Researcher: The target is a DUF2188 domain-containing protein from Amycolatopsis.

Target sequence: MKCTVYWVSPLLGSWDVRRMGQVVSHHGRKREAVRAAAGLARRDRPSLLQIQRRDGSIESRRVYRRGAPVPGG

Starting nanobody, numbered sequentially along the chain: EVQLVESGGGLVQAGGSLRLSCAASGFTVSDNEMGWYRQAPGKQRVVVASIILDSFTDYSNSVKGRFTISRDNAKNTVYLQMNSLKPEDTAVYYCAKIKEENGVFDPNDVAYWGQGTQVTVSS

Computed backbone of the complex, before any changes:
Amino acid sequence: MKCTVYWVSPLLGSWDVRRMGQVVSHHGRKREAVRAAAGLARRDRPSLLQIQRRDGSIESRRVYRRGAPVPGG
Amino acid sequence: EVQLVESGGGLVQAGGSLRLSCAASGFTVSDNEMGWYRQAPGKQRVVVASIILDSFTDYSNSVKGRFTISRDNAKNTVYLQMNSLKPEDTAVYYCAKIKEENGVFDPNDVAYWGQGTQVTVSS
Repeated sequence: MKCTVYWVSPLLGSWDVRRMGQVVSHHGRKREAVRAAAGLARRDRPSLLQIQRRDGSIESRRVYRRGAPVPGG
Repeated sequence: EVQLVESGGGLVQAGGSLRLSCAASGFTVSDNEMGWYRQAPGKQRVVVASIILDSFTDYSNSVKGRFTISRDNAKNTVYLQMNSLKPEDTAVYYCAKIKEENGVFDPNDVAYWGQGTQVTVSS
């Protein structure tokens, strides 16, 4: 099973969104980067979104499965 | 009811190997992030390895290259292969189901623990 991997990664006071290693957008605020990445990951199911802290460590992971309950969940 | 049952611990000489198993019931291992944690005497319980989906793994720096987390979805079981064991690896090892909220997993927030298995590495 192939899984599309997204990252929210720090870049000198700002944040990159990456898809399978390629930068697809850049945001000044982490919340904006996370929102953008989550939107893309939902449409690319199955997908994994890995969100980093400023120091590069993993803060959290989000799994978007085919047919996952999105409304109310 | 969620249960996690560890096995495979024991006494081993430094340089040796052990394979820990964690048989899970009450949930599907492949739908979750699972981890191995350890607690040495007098110390806090810390993450050793985690696995999510088929192959997305993470390891503490102290075990990278020596330990391998894996799973067998048909048996609903998680493994920790421990090679090149050192006395510093002596601890109680715990299998864990990491807490999930709306598809979000945080390795610092464990939902369920196993009862633990002792690993003792003699010099």

Modeller: All structures and binding outcomes here are computed predictions, not experimental measurements.

Researcher: What does E33→W in the binder's CDR1 do?

Modeller: It ranks lower than the starting design, which remains our reference. E33 forms a salt bridge with target R61, and with tryptophan there the binder has no reliable placement. The large ring may not fit beside that arginine.

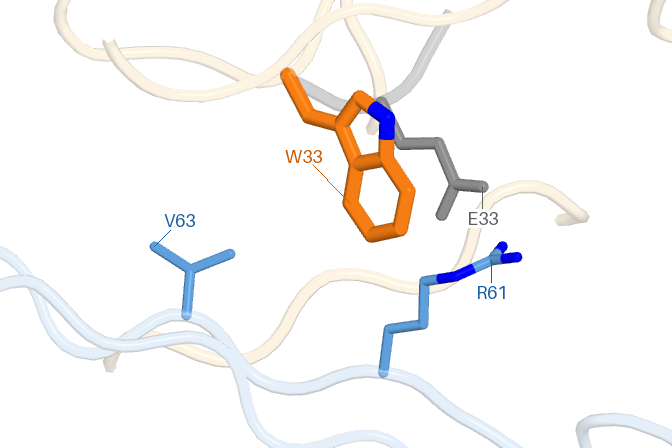
E33→W beside target R61 and V63, with the old side chain gray, the new one orange and target residues blue. The close-ups each come from a single predicted structure, whose polar contacts are dashed; the text counts only contacts that most of the models share.

Researcher: And I52→E, in CDR2?

Modeller: That is predicted to be deleterious. I52 rests against target R61 and V63, whereas the mutant's docking is uncertain. A carboxylate is probably a poor partner for valine and the nonpolar stem of arginine.

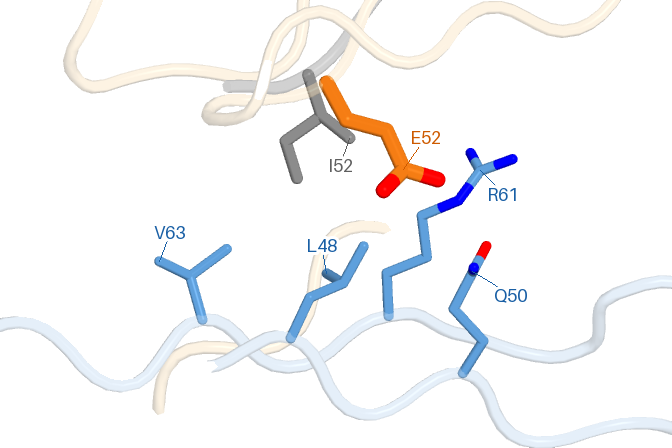
I52→E laid onto the reference pose, with target L48, Q50, R61 and V63.

Researcher: How about F56→Y in CDR2 with D106→N in CDR3?

Modeller: The pair ranks higher and becomes the reference. Tyrosine covers the same hydrophobic patch as phenylalanine, target C3, V5 and L48. D106 grazes target E59, and N106 grazes both E59 and S60. Removing a negative charge near E59 may help, as may the added hydroxyl, but their effects cannot be separated.

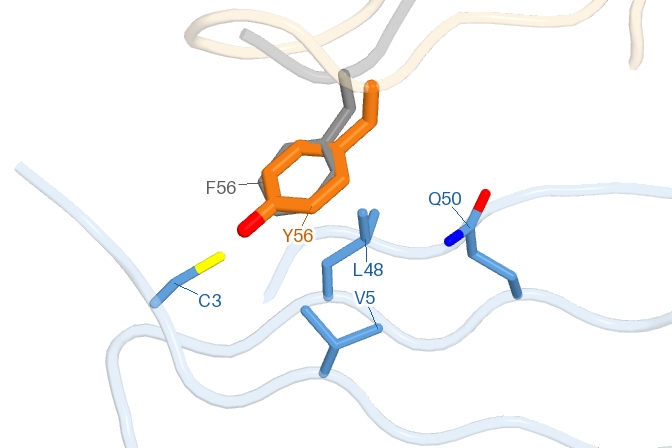
F56→Y among target C3, V5, L48 and Q50.

Researcher: What happens with D31→Q in CDR1?

Modeller: It is predicted to be neutral, so the reference keeps D31. A backbone hydrogen bond to target R65 gives way to a glancing contact, suggesting that this bond contributes little.

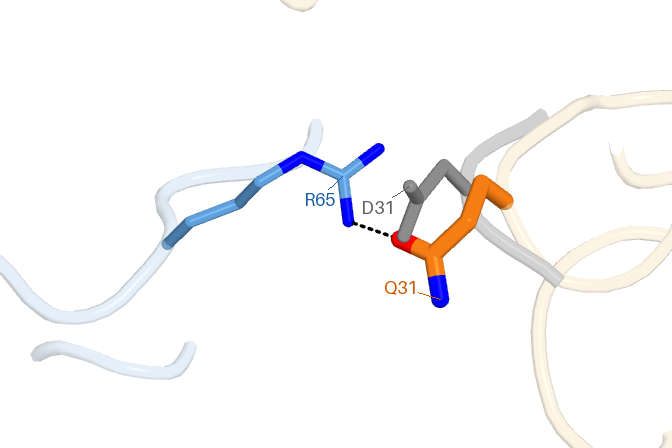
D31→Q next to target R65.

Researcher: And P107→V in CDR3?

Modeller: This comes out ahead in the prediction and is carried forward. Proline only brushes target E59 and S60, while valine makes a main-chain hydrogen bond with E59. Proline lacks an amide hydrogen, so the change plausibly lets CDR3 extend its backbone pairing with the target. Elsewhere, binder D58 gains a hydrogen bond to the backbone of target I58, and binder D31 loses its bond to target R65.

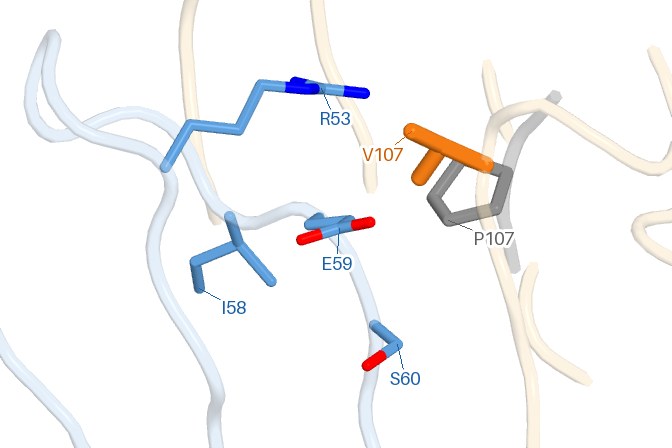
P107→V with target R53, I58, E59 and S60.

Researcher: How does I51→W in CDR2 fare?

Modeller: It ranks far worse than the reference. I51 has only marginal contact with target R61, yet the mutant has no dependable binding position. This side chain usually points into a nanobody's core, so tryptophan may distort CDR2 from beneath.

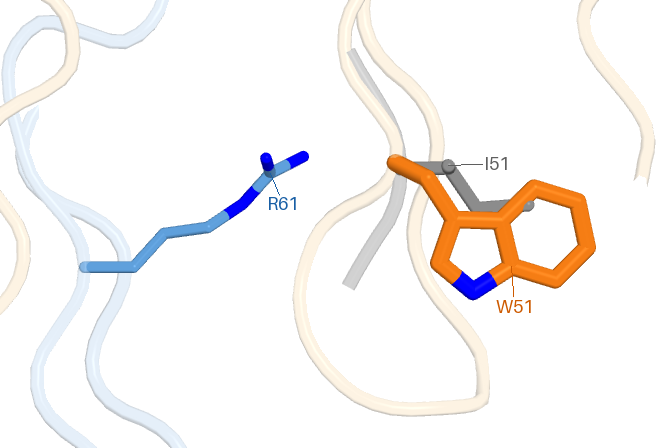
I51→W laid onto the reference pose near target R61.

Researcher: What about G103→Q and V107→W together in CDR3?

Modeller: They are predicted to diminish binding greatly. G103 and V107 pair with the backbone of target V63 and E59 respectively, and the mutant cannot be placed with confidence. Either larger side chain could disrupt that pairing.

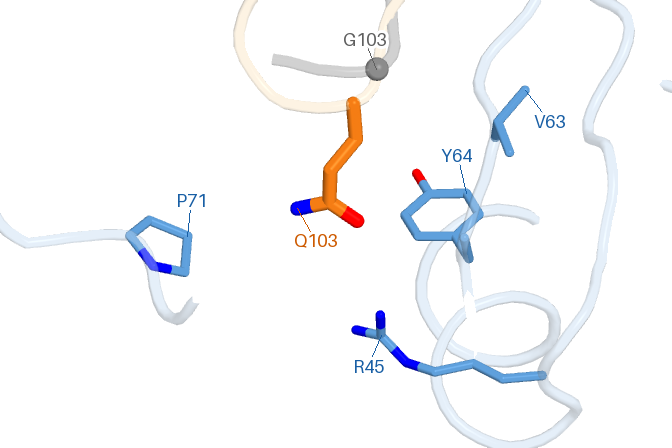
G103→Q with target R45, V63, Y64 and P71.

Researcher: And L53→I in CDR2?

Modeller: It comes out far behind in the prediction. In the reference, L53 lies against target M1 and L48; with isoleucine, no clear arrangement emerges. Both are hydrophobic and equal in size, so branching closer to the backbone is the likely difficulty.

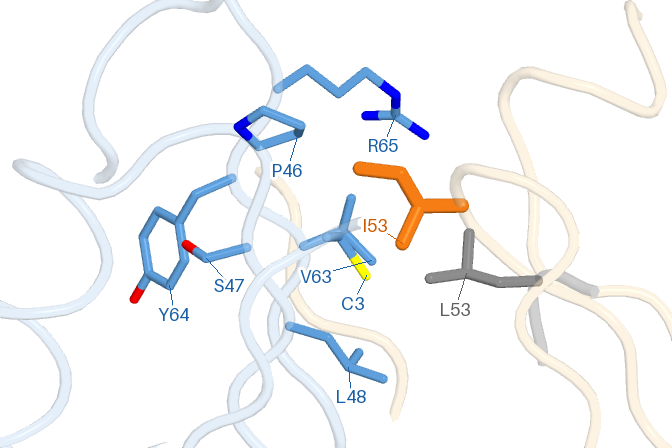
L53→I with target C3, P46, S47, L48, V63, Y64 and R65.

Researcher: What does S50→Q in CDR2 do?

Modeller: That mutant ranks much lower. The serine hydrogen-bonds to target R61, and replacing it leaves the docking unresolved. Glutamine can also form hydrogen bonds, but is probably too long for this space.

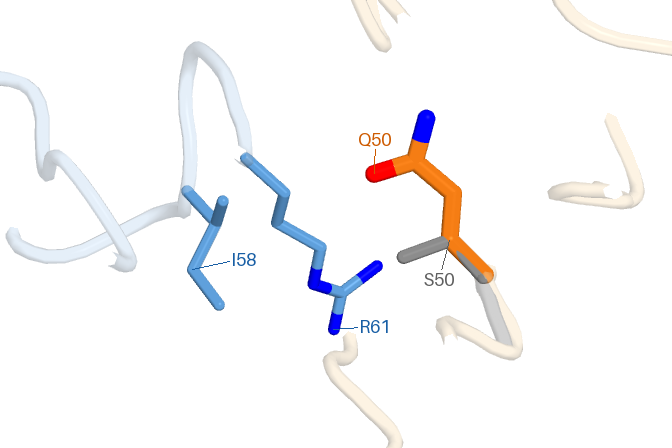
S50→Q laid onto the reference pose, with target I58 and R61.

Researcher: How about G103→Y in CDR3?

Modeller: It is predicted to be strongly deleterious. Glycine bonds to the main chain of target V63, while the tyrosine mutant finds no convincing position. That close approach may depend on glycine's small size or its backbone flexibility.

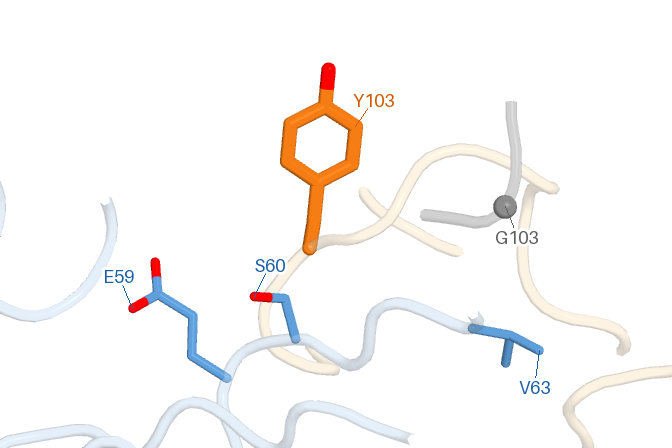
G103→Y laid onto the reference pose, with target E59, S60 and V63.

Researcher: And N108→G with V110→K, both in CDR3?

Modeller: Together they rank far lower. N108 just reaches target R53 and V110 has no consistent target partner, so the contacts do not explain why the mutant's placement becomes unreliable. Either mutation might alter the loop's own shape.

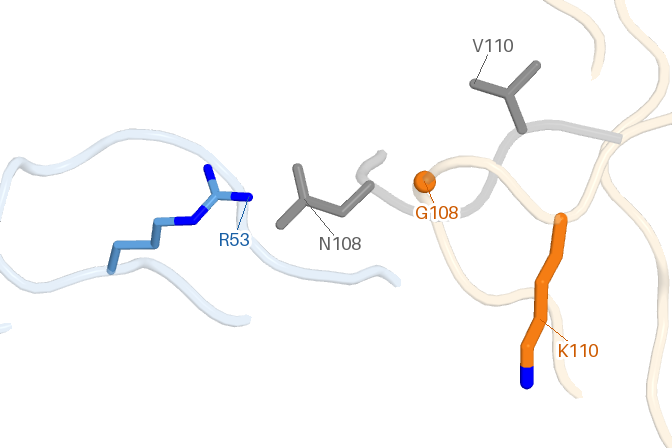
N108→G and V110→K with target R53.

Researcher: What happens with G103→K?

Modeller: It ranks worse, and the reference stands. The backbone bond to target V63 is replaced by a salt bridge to target E59, and the binder shifts. Its L53 moves from target M1 and L48 to C3, its Y56 gains packing and a hydrogen bond with target Q50, and its D54 loses a bond to the backbone of target M1. The new contacts apparently do not make up for the old ones.

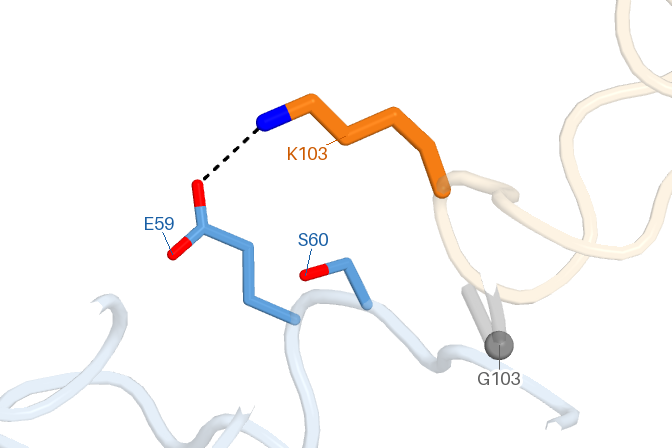
G103→K near target E59 and S60, with the old binder laid onto the new pose.

Researcher: What about E33→V in CDR1 with V110→A in CDR3?

Modeller: This pair comes out far behind in the prediction. E33 lies along target R61 and forms a salt bridge with it, while V110 makes no lasting target contact. The mutant's binding position is uncertain, and this comparison alone cannot say which mutation is responsible.

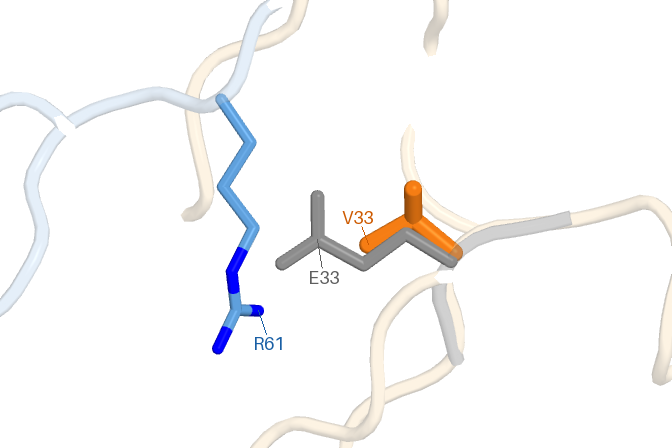
E33→V from the double mutant, laid onto the reference pose beside target R61.

Researcher: And Y56→F in CDR2 with G103→L in CDR3?

Modeller: They are predicted to diminish binding sharply. Y56 covers target C3, V5 and L48 and has a backbone hydrogen bond to R61, while binder G103 pairs with target V63. The mutant has no well-defined docking. Leucine is the likelier cause, given the other mutants at 103 and the starting design's F56, but it is not isolated here.

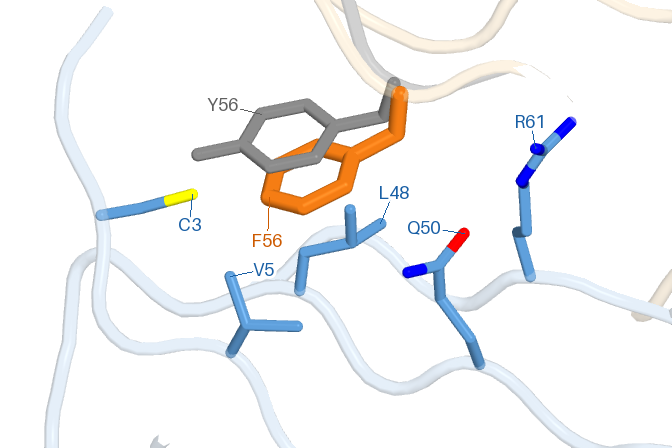
Y56→F laid onto the reference pose, with target C3, V5, L48, Q50 and R61.

Researcher: How does F105→Q in CDR3 fare?

Modeller: It ranks much worse. F105 pairs its backbone with target R61 and sets its ring against V63; with glutamine, the complex is poorly defined. Glutamine could make the same backbone bond, which points to the hydrophobic ring as the important loss.

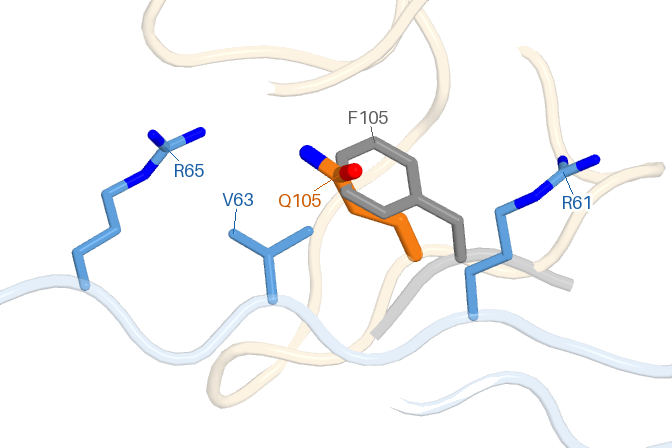
F105→Q with target R61, V63 and R65.

Researcher: What does E33→V do alone?

Modeller: It is predicted to boost binding and becomes the reference. Position 33 gives up its packing and salt bridge with target R61, and valine only skims V63 and R65. The binder shifts: its D31 regains the backbone bond to target R65, and its L53 leaves target M1 for C3 and P46. Binder S50 and I52 lose their contacts with target R61.

A smaller side chain may let the whole interface settle more favorably. The contrast with the earlier double mutant also implicates V110→A, at least alongside V33.

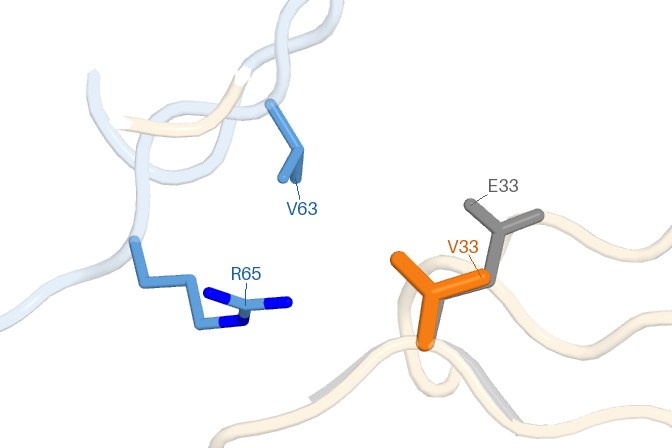
E33→V near target V63 and R65, with the old binder laid onto the new pose.

Researcher: How about I52→V with S55→P, both in CDR2?

Modeller: The combination ranks far lower. Position 52 switches from target V63 to L48. S55 hydrogen-bonds to the backbone of target M1 and C3 and leans on K2, whereas proline only rests against M1. Losing those bonds is a plausible cost, though the shorter side chain at 52 may contribute.

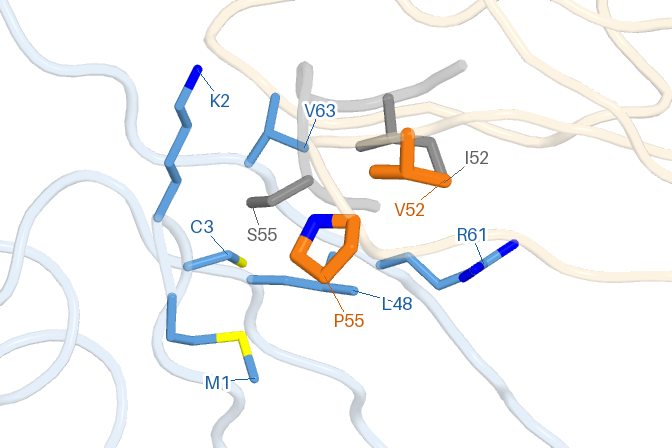
I52→V and S55→P with target M1, K2, C3, L48, R61 and V63.

Researcher: And N32→E in CDR1?

Modeller: It comes out behind in the prediction. Both residues make only slight contact with target R65, so the added charge brings no salt bridge. Binder I52 also loses its packing against target V63, which may account for the decline.

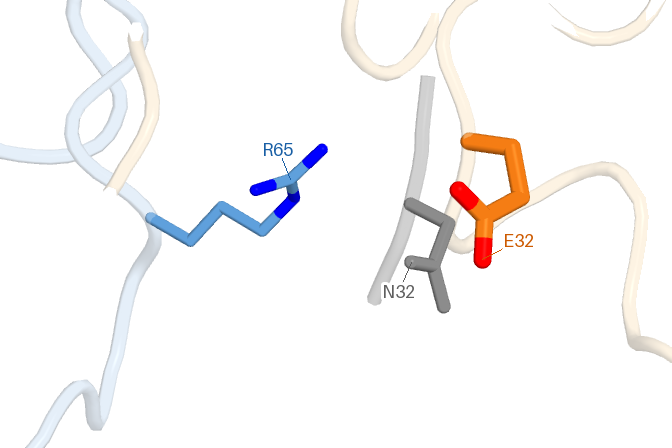
N32→E beside target R65.

Researcher: Which design ranks highest overall?

Modeller: The one carrying E33→V, F56→Y, D106→N and P107→V. It ranks far better than the start, with moderate confidence in its predicted interface.

Its sequence: EVQLVESGGGLVQAGGSLRLSCAASGFTVSDNVMGWYRQAPGKQRVVVASIILDSYTDYSNSVKGRFTISRDNAKNTVYLQMNSLKPEDTAVYYCAKIKEENGVFNVNDVAYWGQGTQVTVSS

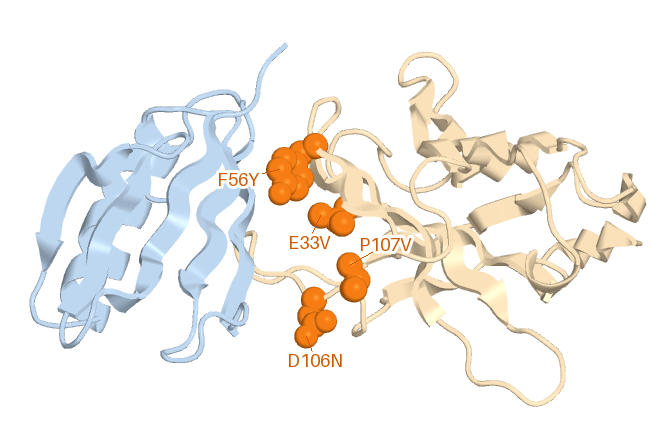
The final complex, with the target pale blue, the binder pale orange and side chains that differ from the start as orange spheres.

Researcher: What does this target want from a binder?

Modeller: The predictions favor a CDR3 that pairs its backbone with the target strand carrying R61 and V63. That means glycine at binder position 103, V104 against target R62, and a hydrophobic ring at 105 over target L48, R61 and V63. At binder position 107, valine is preferred to proline.

In CDR2, they favor I52 against target V63, leucine at 53 against target C3, P46 and V63, and an aromatic residue at 56 over target V5 and L48, where tyrosine also hydrogen-bonds to Q50. Polar contacts surround this patch. Binder S55 bonds to the backbone of target M1 and C3, and binder D58 and E100 form salt bridges with target R61 and R65 respectively, although no mutant isolates these three. At binder position 33, small nonpolar valine ranks above glutamate despite the lost salt bridge.

The predictions disfavor larger side chains at binder positions 50, 51 and 103, tryptophan at 33, glutamate at 32 or 52, isoleucine at 53 and glutamine at 105. They also favor keeping V110, which may support the loop without contacting the target itself.